# Changes to a nanobody against a STAS/SEC14 domain-containing protein

The target is a STAS/SEC14 domain-containing protein from Pseudobdellovibrionaceae.

Target sequence: MLSYREDHTQKFIEFKVSGKLTREEFEAFVEKIQPRLEKWNGIRMVEVIENLDGVEVMALMKDIQFGLKNWGLFNRLEKCAVVADQKWVRSIAEAVDPLFKPEIKVFQPTQIEEARDWVLH

Starting nanobody, numbered sequentially rather than by an antibody scheme: QVQLQESGGGLVQPGGSLRLSCAASGSDDSIFVAGWYRQAPGKQRELVAAIAYYGLTFYADSVKGRFTISRDNAKNTVYLQMNSLKPEDTAVYYCTAKFILDPRLYWGQGTQVTVSS

All structures and binding outcomes here are computational predictions, not measurements.

Step 1. Y54R is expected to give a weaker binder than the starting design, which remains the running best. In the binder's CDR2, Y54 lies against target L21, F26, A59, L60 and D63, with a backbone hydrogen bond to D63. The arginine variant has no reliable placement, but a flexible, charged side chain is probably a poor substitute for a ring in this largely hydrophobic patch.

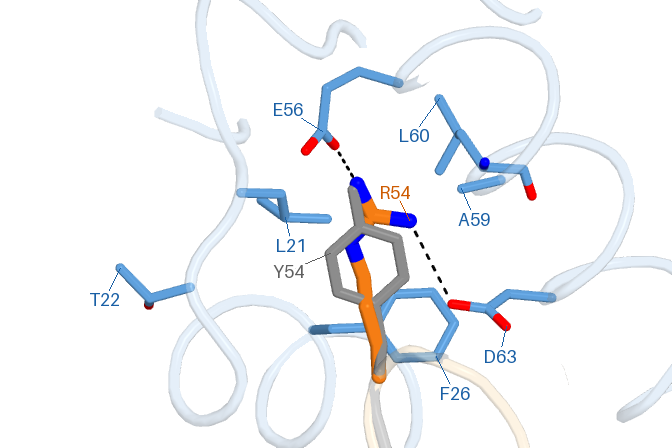
Y54R, with the old side chain gray, the new one orange and target residues, including L21, F26, L60 and D63, blue. These views use one predicted model apiece and draw its polar contacts as dashes; the discussion ignores those that don't recur across predictions.

Step 2. F32N has a positive predicted effect and becomes the running best. This CDR1 position rests against target K62 with either side chain. A small polar amide could reasonably suit a charged neighbor, but the unchanged contact does not explain the gain.

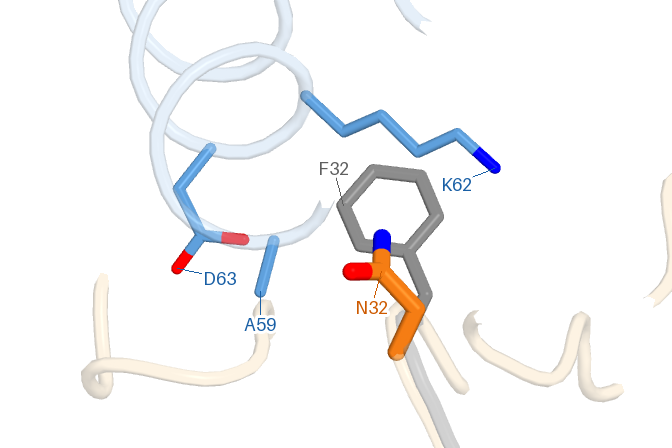
F32N beside target A59, K62 and D63.

Step 3. S30D+N32F+L101Y scores below the running best and is dropped. In CDR1, D30 grazes target V55 where serine had no lasting contact, and F32 reaches target D63 as well as K62. In CDR3, Y101 keeps leucine's contact with target V55, adds M58 and hydrogen-bonds to the target backbone at G54 and V55. Binder I100 also gains target M58. These added contacts leave the loss unexplained, and no single change can be blamed.

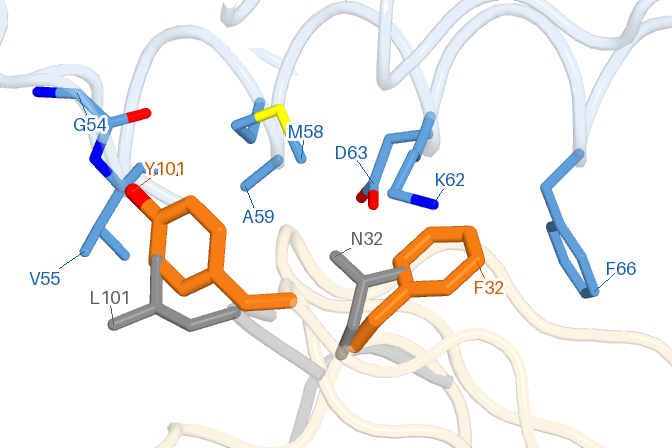
L101Y and N32F with target residues including G54, V55, M58, K62 and D63.

Step 4. L101Y alone is predicted to destabilize the complex greatly, so leucine stays. L101 sits against target V55, whereas the tyrosine variant cannot be placed with confidence. Tyrosine did fit in step 3, which suggests that its effect depends on the rest of the binder more than on bulk alone.

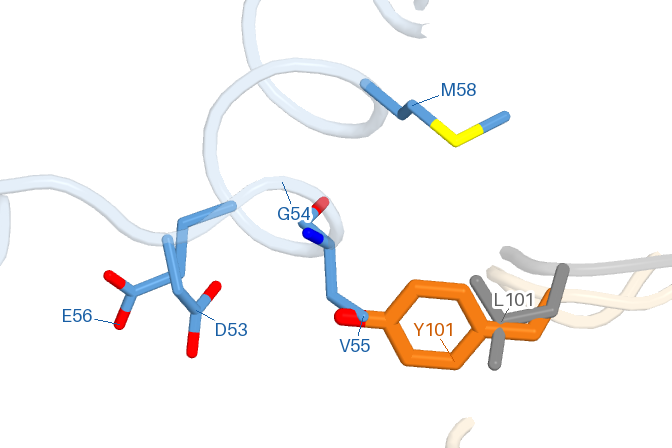
L101Y overlaid on the earlier pose, near target G54, V55 and M58.

Step 5. For L56S, the predicted effect is strongly negative, and the change is discarded. L56 in CDR2 nestles among target F26, V30, F66 and W71, and no dependable binding mode emerges with serine. A short polar side chain probably leaves this aromatic, hydrophobic surface uncovered.

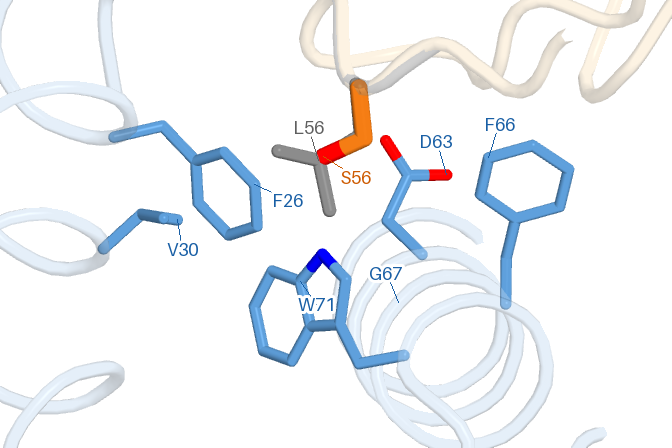
L56S overlaid on the earlier pose, with target F26, V30, F66 and W71.

Step 6. Y54V+F58I+F99W scores far below the running best, which is retained. The changes affect binder Y54 in its hydrophobic patch, F58 beside target N70, and CDR3's F99 at the edge of target K62. The variant's orientation is uncertain. Replacing the CDR2 rings with smaller branched side chains may cost packing, but the three effects cannot be separated.

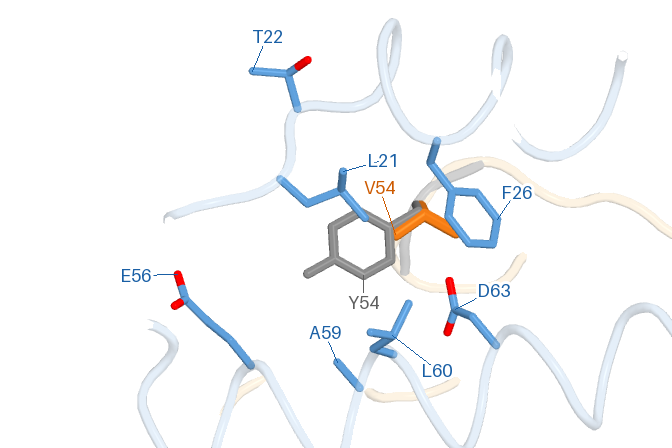
Y54V overlaid on the earlier pose, among target L21, F26, A59, L60 and D63.

Step 7. The Y53N variant is expected to be a much weaker binder and is set aside. Y53 in CDR2 leans on target A59 and makes a backbone hydrogen bond to target D63. Asparagine could in principle keep that bond, yet it yields no trustworthy pose, so the tyrosine side chain likely matters for packing or loop shape.

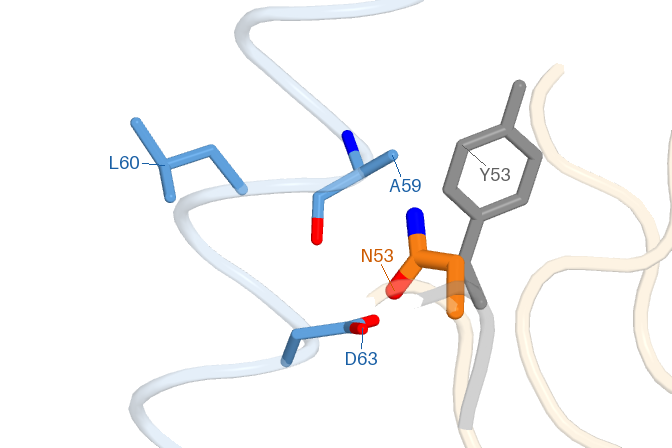
Y53N overlaid on the earlier pose, beside target A59, L60 and D63.

Step 8. S30D scores about level with the running best and is not carried forward. Neither serine nor aspartate holds a lasting target contact at this CDR1 position. Elsewhere, binder N32 gains a hydrogen bond to target D63 and binder L101 reaches target M58, without a clear net benefit.

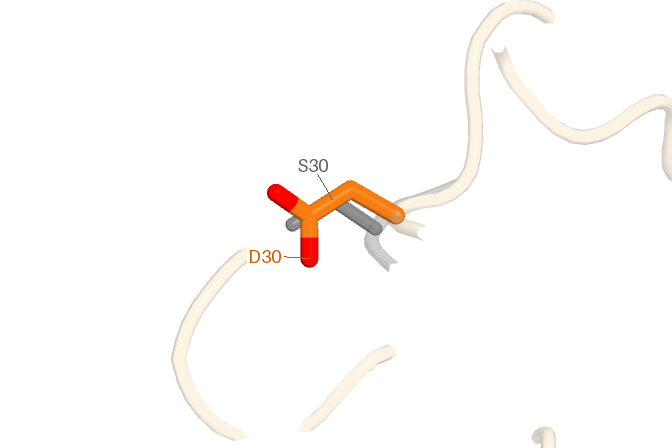
S30D, with no target residue close enough to draw.

Step 9. A52M+Y54M+F99D has a large negative predicted effect, leaving the running best unchanged. Beforehand, the small A52 in CDR2 fits against target D63 and F66, binder Y54 fills its patch, and binder F99 brushes target K62. The new contacts cannot be assigned reliably. Crowding at 52 and loss of the ring at 54 are both plausible, though neither is isolated from F99D.

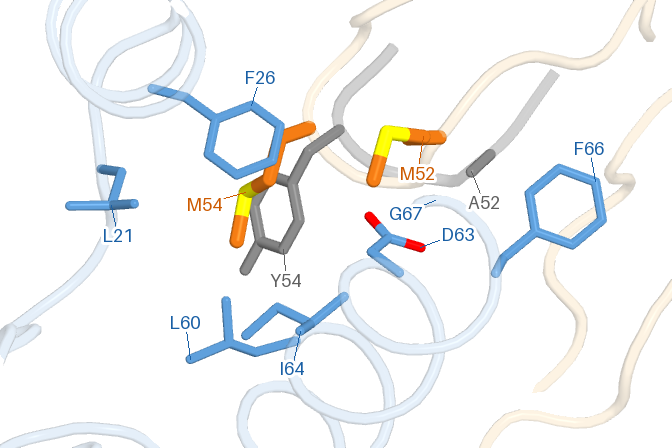
Y54M and A52M with target residues including L21, F26, D63 and F66.

Step 10. A52S+G55W+L101Y is predicted to stabilize the complex, and all three changes enter the running best. Binder S52 keeps alanine's contact with target F66 and now hydrogen-bonds to D63. In CDR2, W55 lies across target T22 and R23, where glycine only skimmed D63. Binder Y101 again bonds to the target backbone at G54 and V55 and covers V55 and M58. Binder Y53 also gains target V55, and binder F58 gains target F66 and W71. Since L101Y alone fared badly, its partners probably help accommodate it.

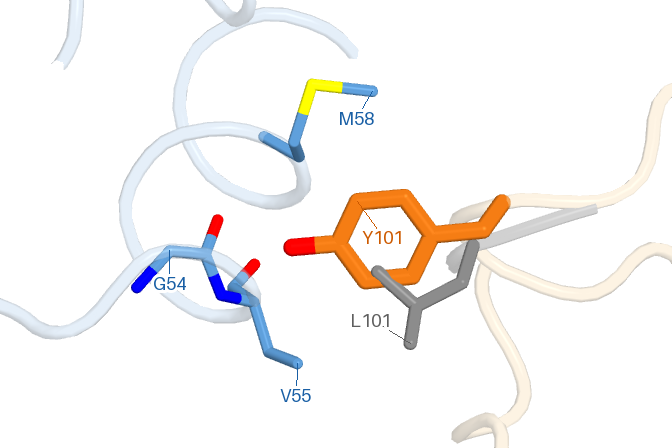
L101Y with target G54, V55 and M58.

Step 11. A50G scores below the running best, so alanine is kept. Binder A50, in CDR2, makes only glancing contact with target F66, and glycine loses it. The methyl group may contribute a little packing, or glycine may loosen the strand leading into the loop.

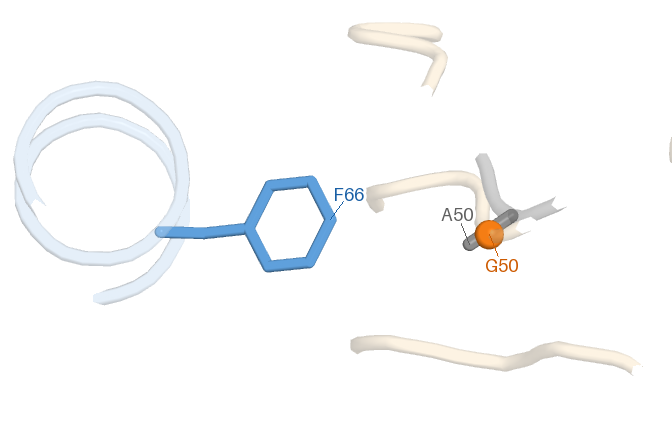
A50G next to target F66.

Step 12. With K98E, the nanobody is expected to be a stronger binder, and it becomes the running best. Neither side chain at this CDR3 position contacts the target steadily, so contacts offer no explanation. The charge reversal might act through loop conformation or longer-range electrostatics.

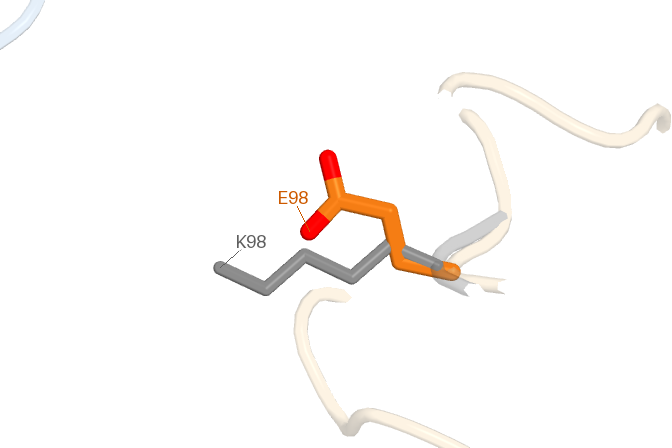
K98E, with no target residue near enough to be shown.

Step 13. Y53R is predicted to destabilize the complex severely and is not adopted. Binder Y53 now meets target V55 and A59 while keeping its backbone bond to D63, and the arginine variant finds no convincing placement. Together with Y53N, this suggests that these nonpolar neighbors favor a ring over a polar side chain, whether short or long.

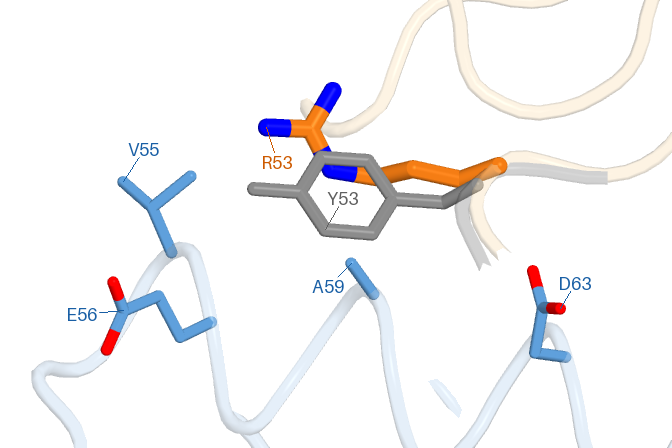
Y53R near target V55, E56, A59 and D63.

Step 14. The predicted effect of W55G is roughly neutral, and tryptophan stays. Returning to glycine trades packing against target T22 and R23 for faint contact with R23 and D63. The large ring therefore seems dispensable here, which points toward A52S and L101Y together as the likelier source of the gain in step 10.

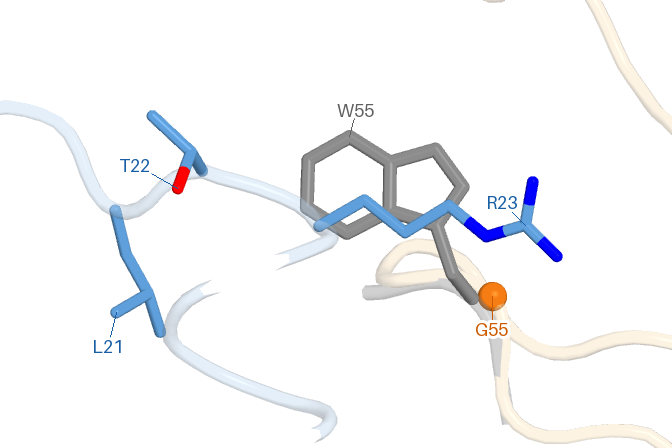
W55G beside target L21, T22 and R23.

Step 15. A50Y scores about the same as the running best, which keeps alanine. Tyrosine turns a marginal contact with target F66 into real packing, without a predicted benefit. Binder position 50 evidently has room for a ring, but alongside A50G, this suggests that a methyl group is enough.

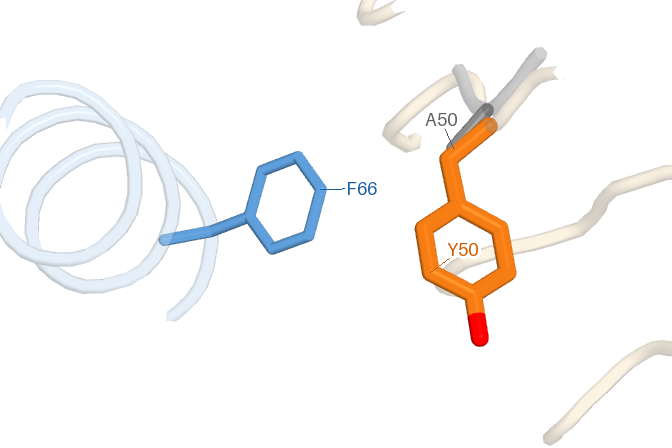
A50Y next to target F66.

Step 16. N32F scores above the running best and is carried forward. Where binder N32 meets only target K62, phenylalanine spans K62, D63 and F66. Meanwhile, binder L56 loses target F66, and binder I100 loses its backbone hydrogen bond to target K62. This reverses step 2, so the preference depends on context: the intervening changes may let the ring reach target F66, which it did not do earlier.

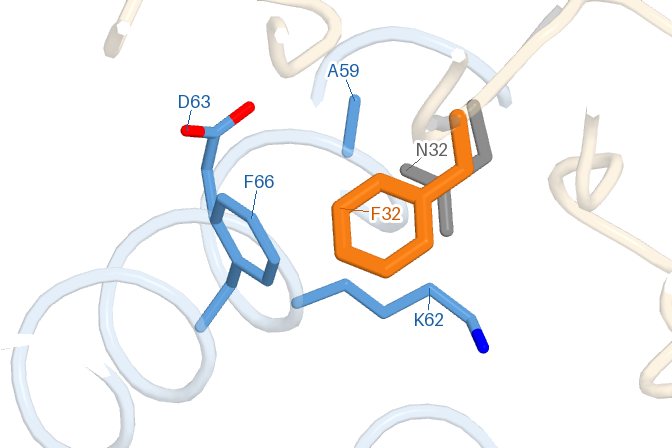
N32F with target A59, K62, D63 and F66.

Step 17. S52N is expected to give a far weaker binder, so serine remains. Asparagine preserves the hydrogen bond to target D63 and the contact with F66, and also presses against D63. However, binder F32 loses target F66, binder W55 loses target T22, and binder L56 loses target F26. The larger side chain probably nudges its neighbors away from the surface.

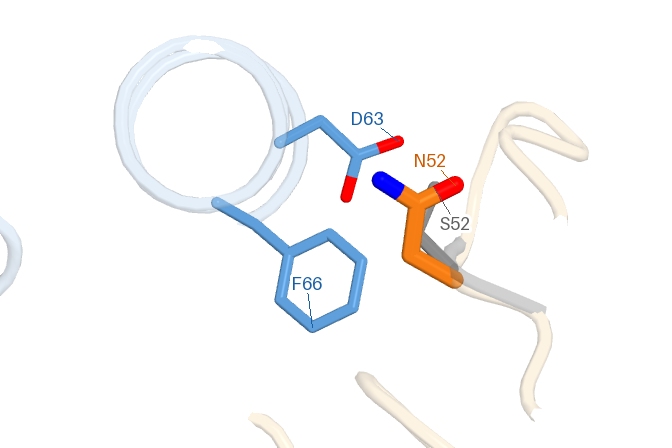
S52N beside target D63 and F66.

Step 18. Y54D has a strongly negative predicted effect and is dropped. Binder Y54 retains its original contacts and by now also hydrogen-bonds to the backbone of target E56. The aspartate variant has no reliable pose. It likely suffers from losing the ring and from bringing a negative charge into a hydrophobic patch near target D63.

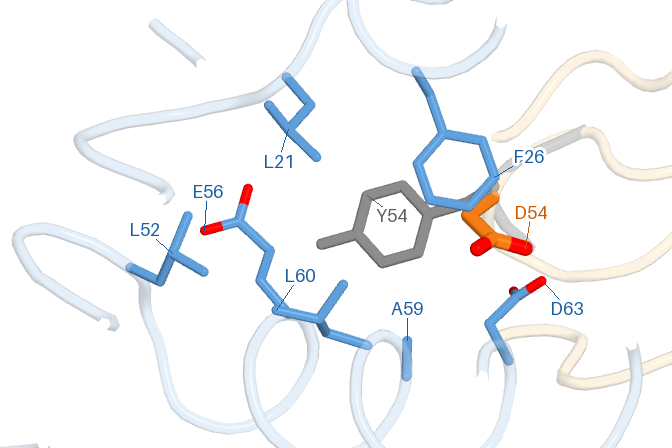
Y54D overlaid on the earlier pose, among target L21, F26, E56, L60 and D63.

The overall best is the design from step 16, which differs from the start by A52S+G55W+K98E+L101Y. It scores far above the starting nanobody, and its interface is predicted with confidence.

Final sequence: QVQLQESGGGLVQPGGSLRLSCAASGSDDSIFVAGWYRQAPGKQRELVAAISYYWLTFYADSVKGRFTISRDNAKNTVYLQMNSLKPEDTAVYYCTAEFIYDPRLYWGQGTQVTVSS

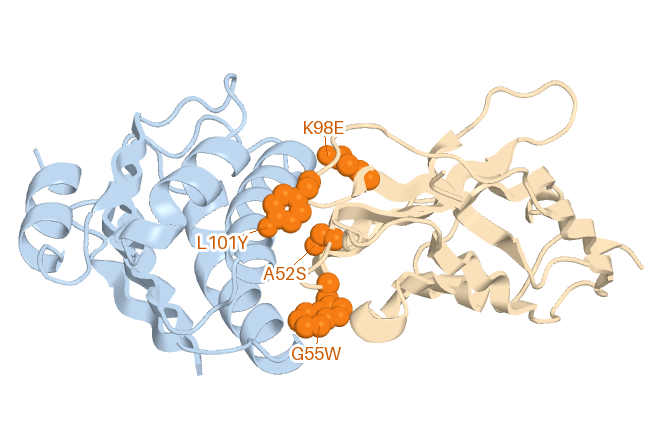
The final complex, with the target pale blue, the binder pale orange and side chains that differ from the start as orange spheres.

For this target, the predictions favor a binder whose CDR2 covers the hydrophobic surface while hydrogen-bonding to target D63. Binder Y53 and Y54 supply rings and backbone bonds, and L56 supplies a hydrophobic side chain against target F26 and W71. Binder F58 covers target F66, N70 and W71, although it was never changed alone. Position 52 does best when small, with serine offering a hydrogen bond in little space.

Around that core, binder F32 and V33 meet target F66, while I100 and Y101 cover the target's V55, M58 and A59 region. F32 and Y101 are favored only in some backgrounds, so they are best judged together with the other changes. Glutamate is preferred to lysine at binder position 98 despite having no steady contact, whereas extra bulk at 50 or 55 adds contacts with little predicted benefit.

The predictions argue against replacing binder Y53 with asparagine or arginine, putting either charge at 54, shrinking L56 to serine, enlarging 52 to asparagine, or using glycine at 50.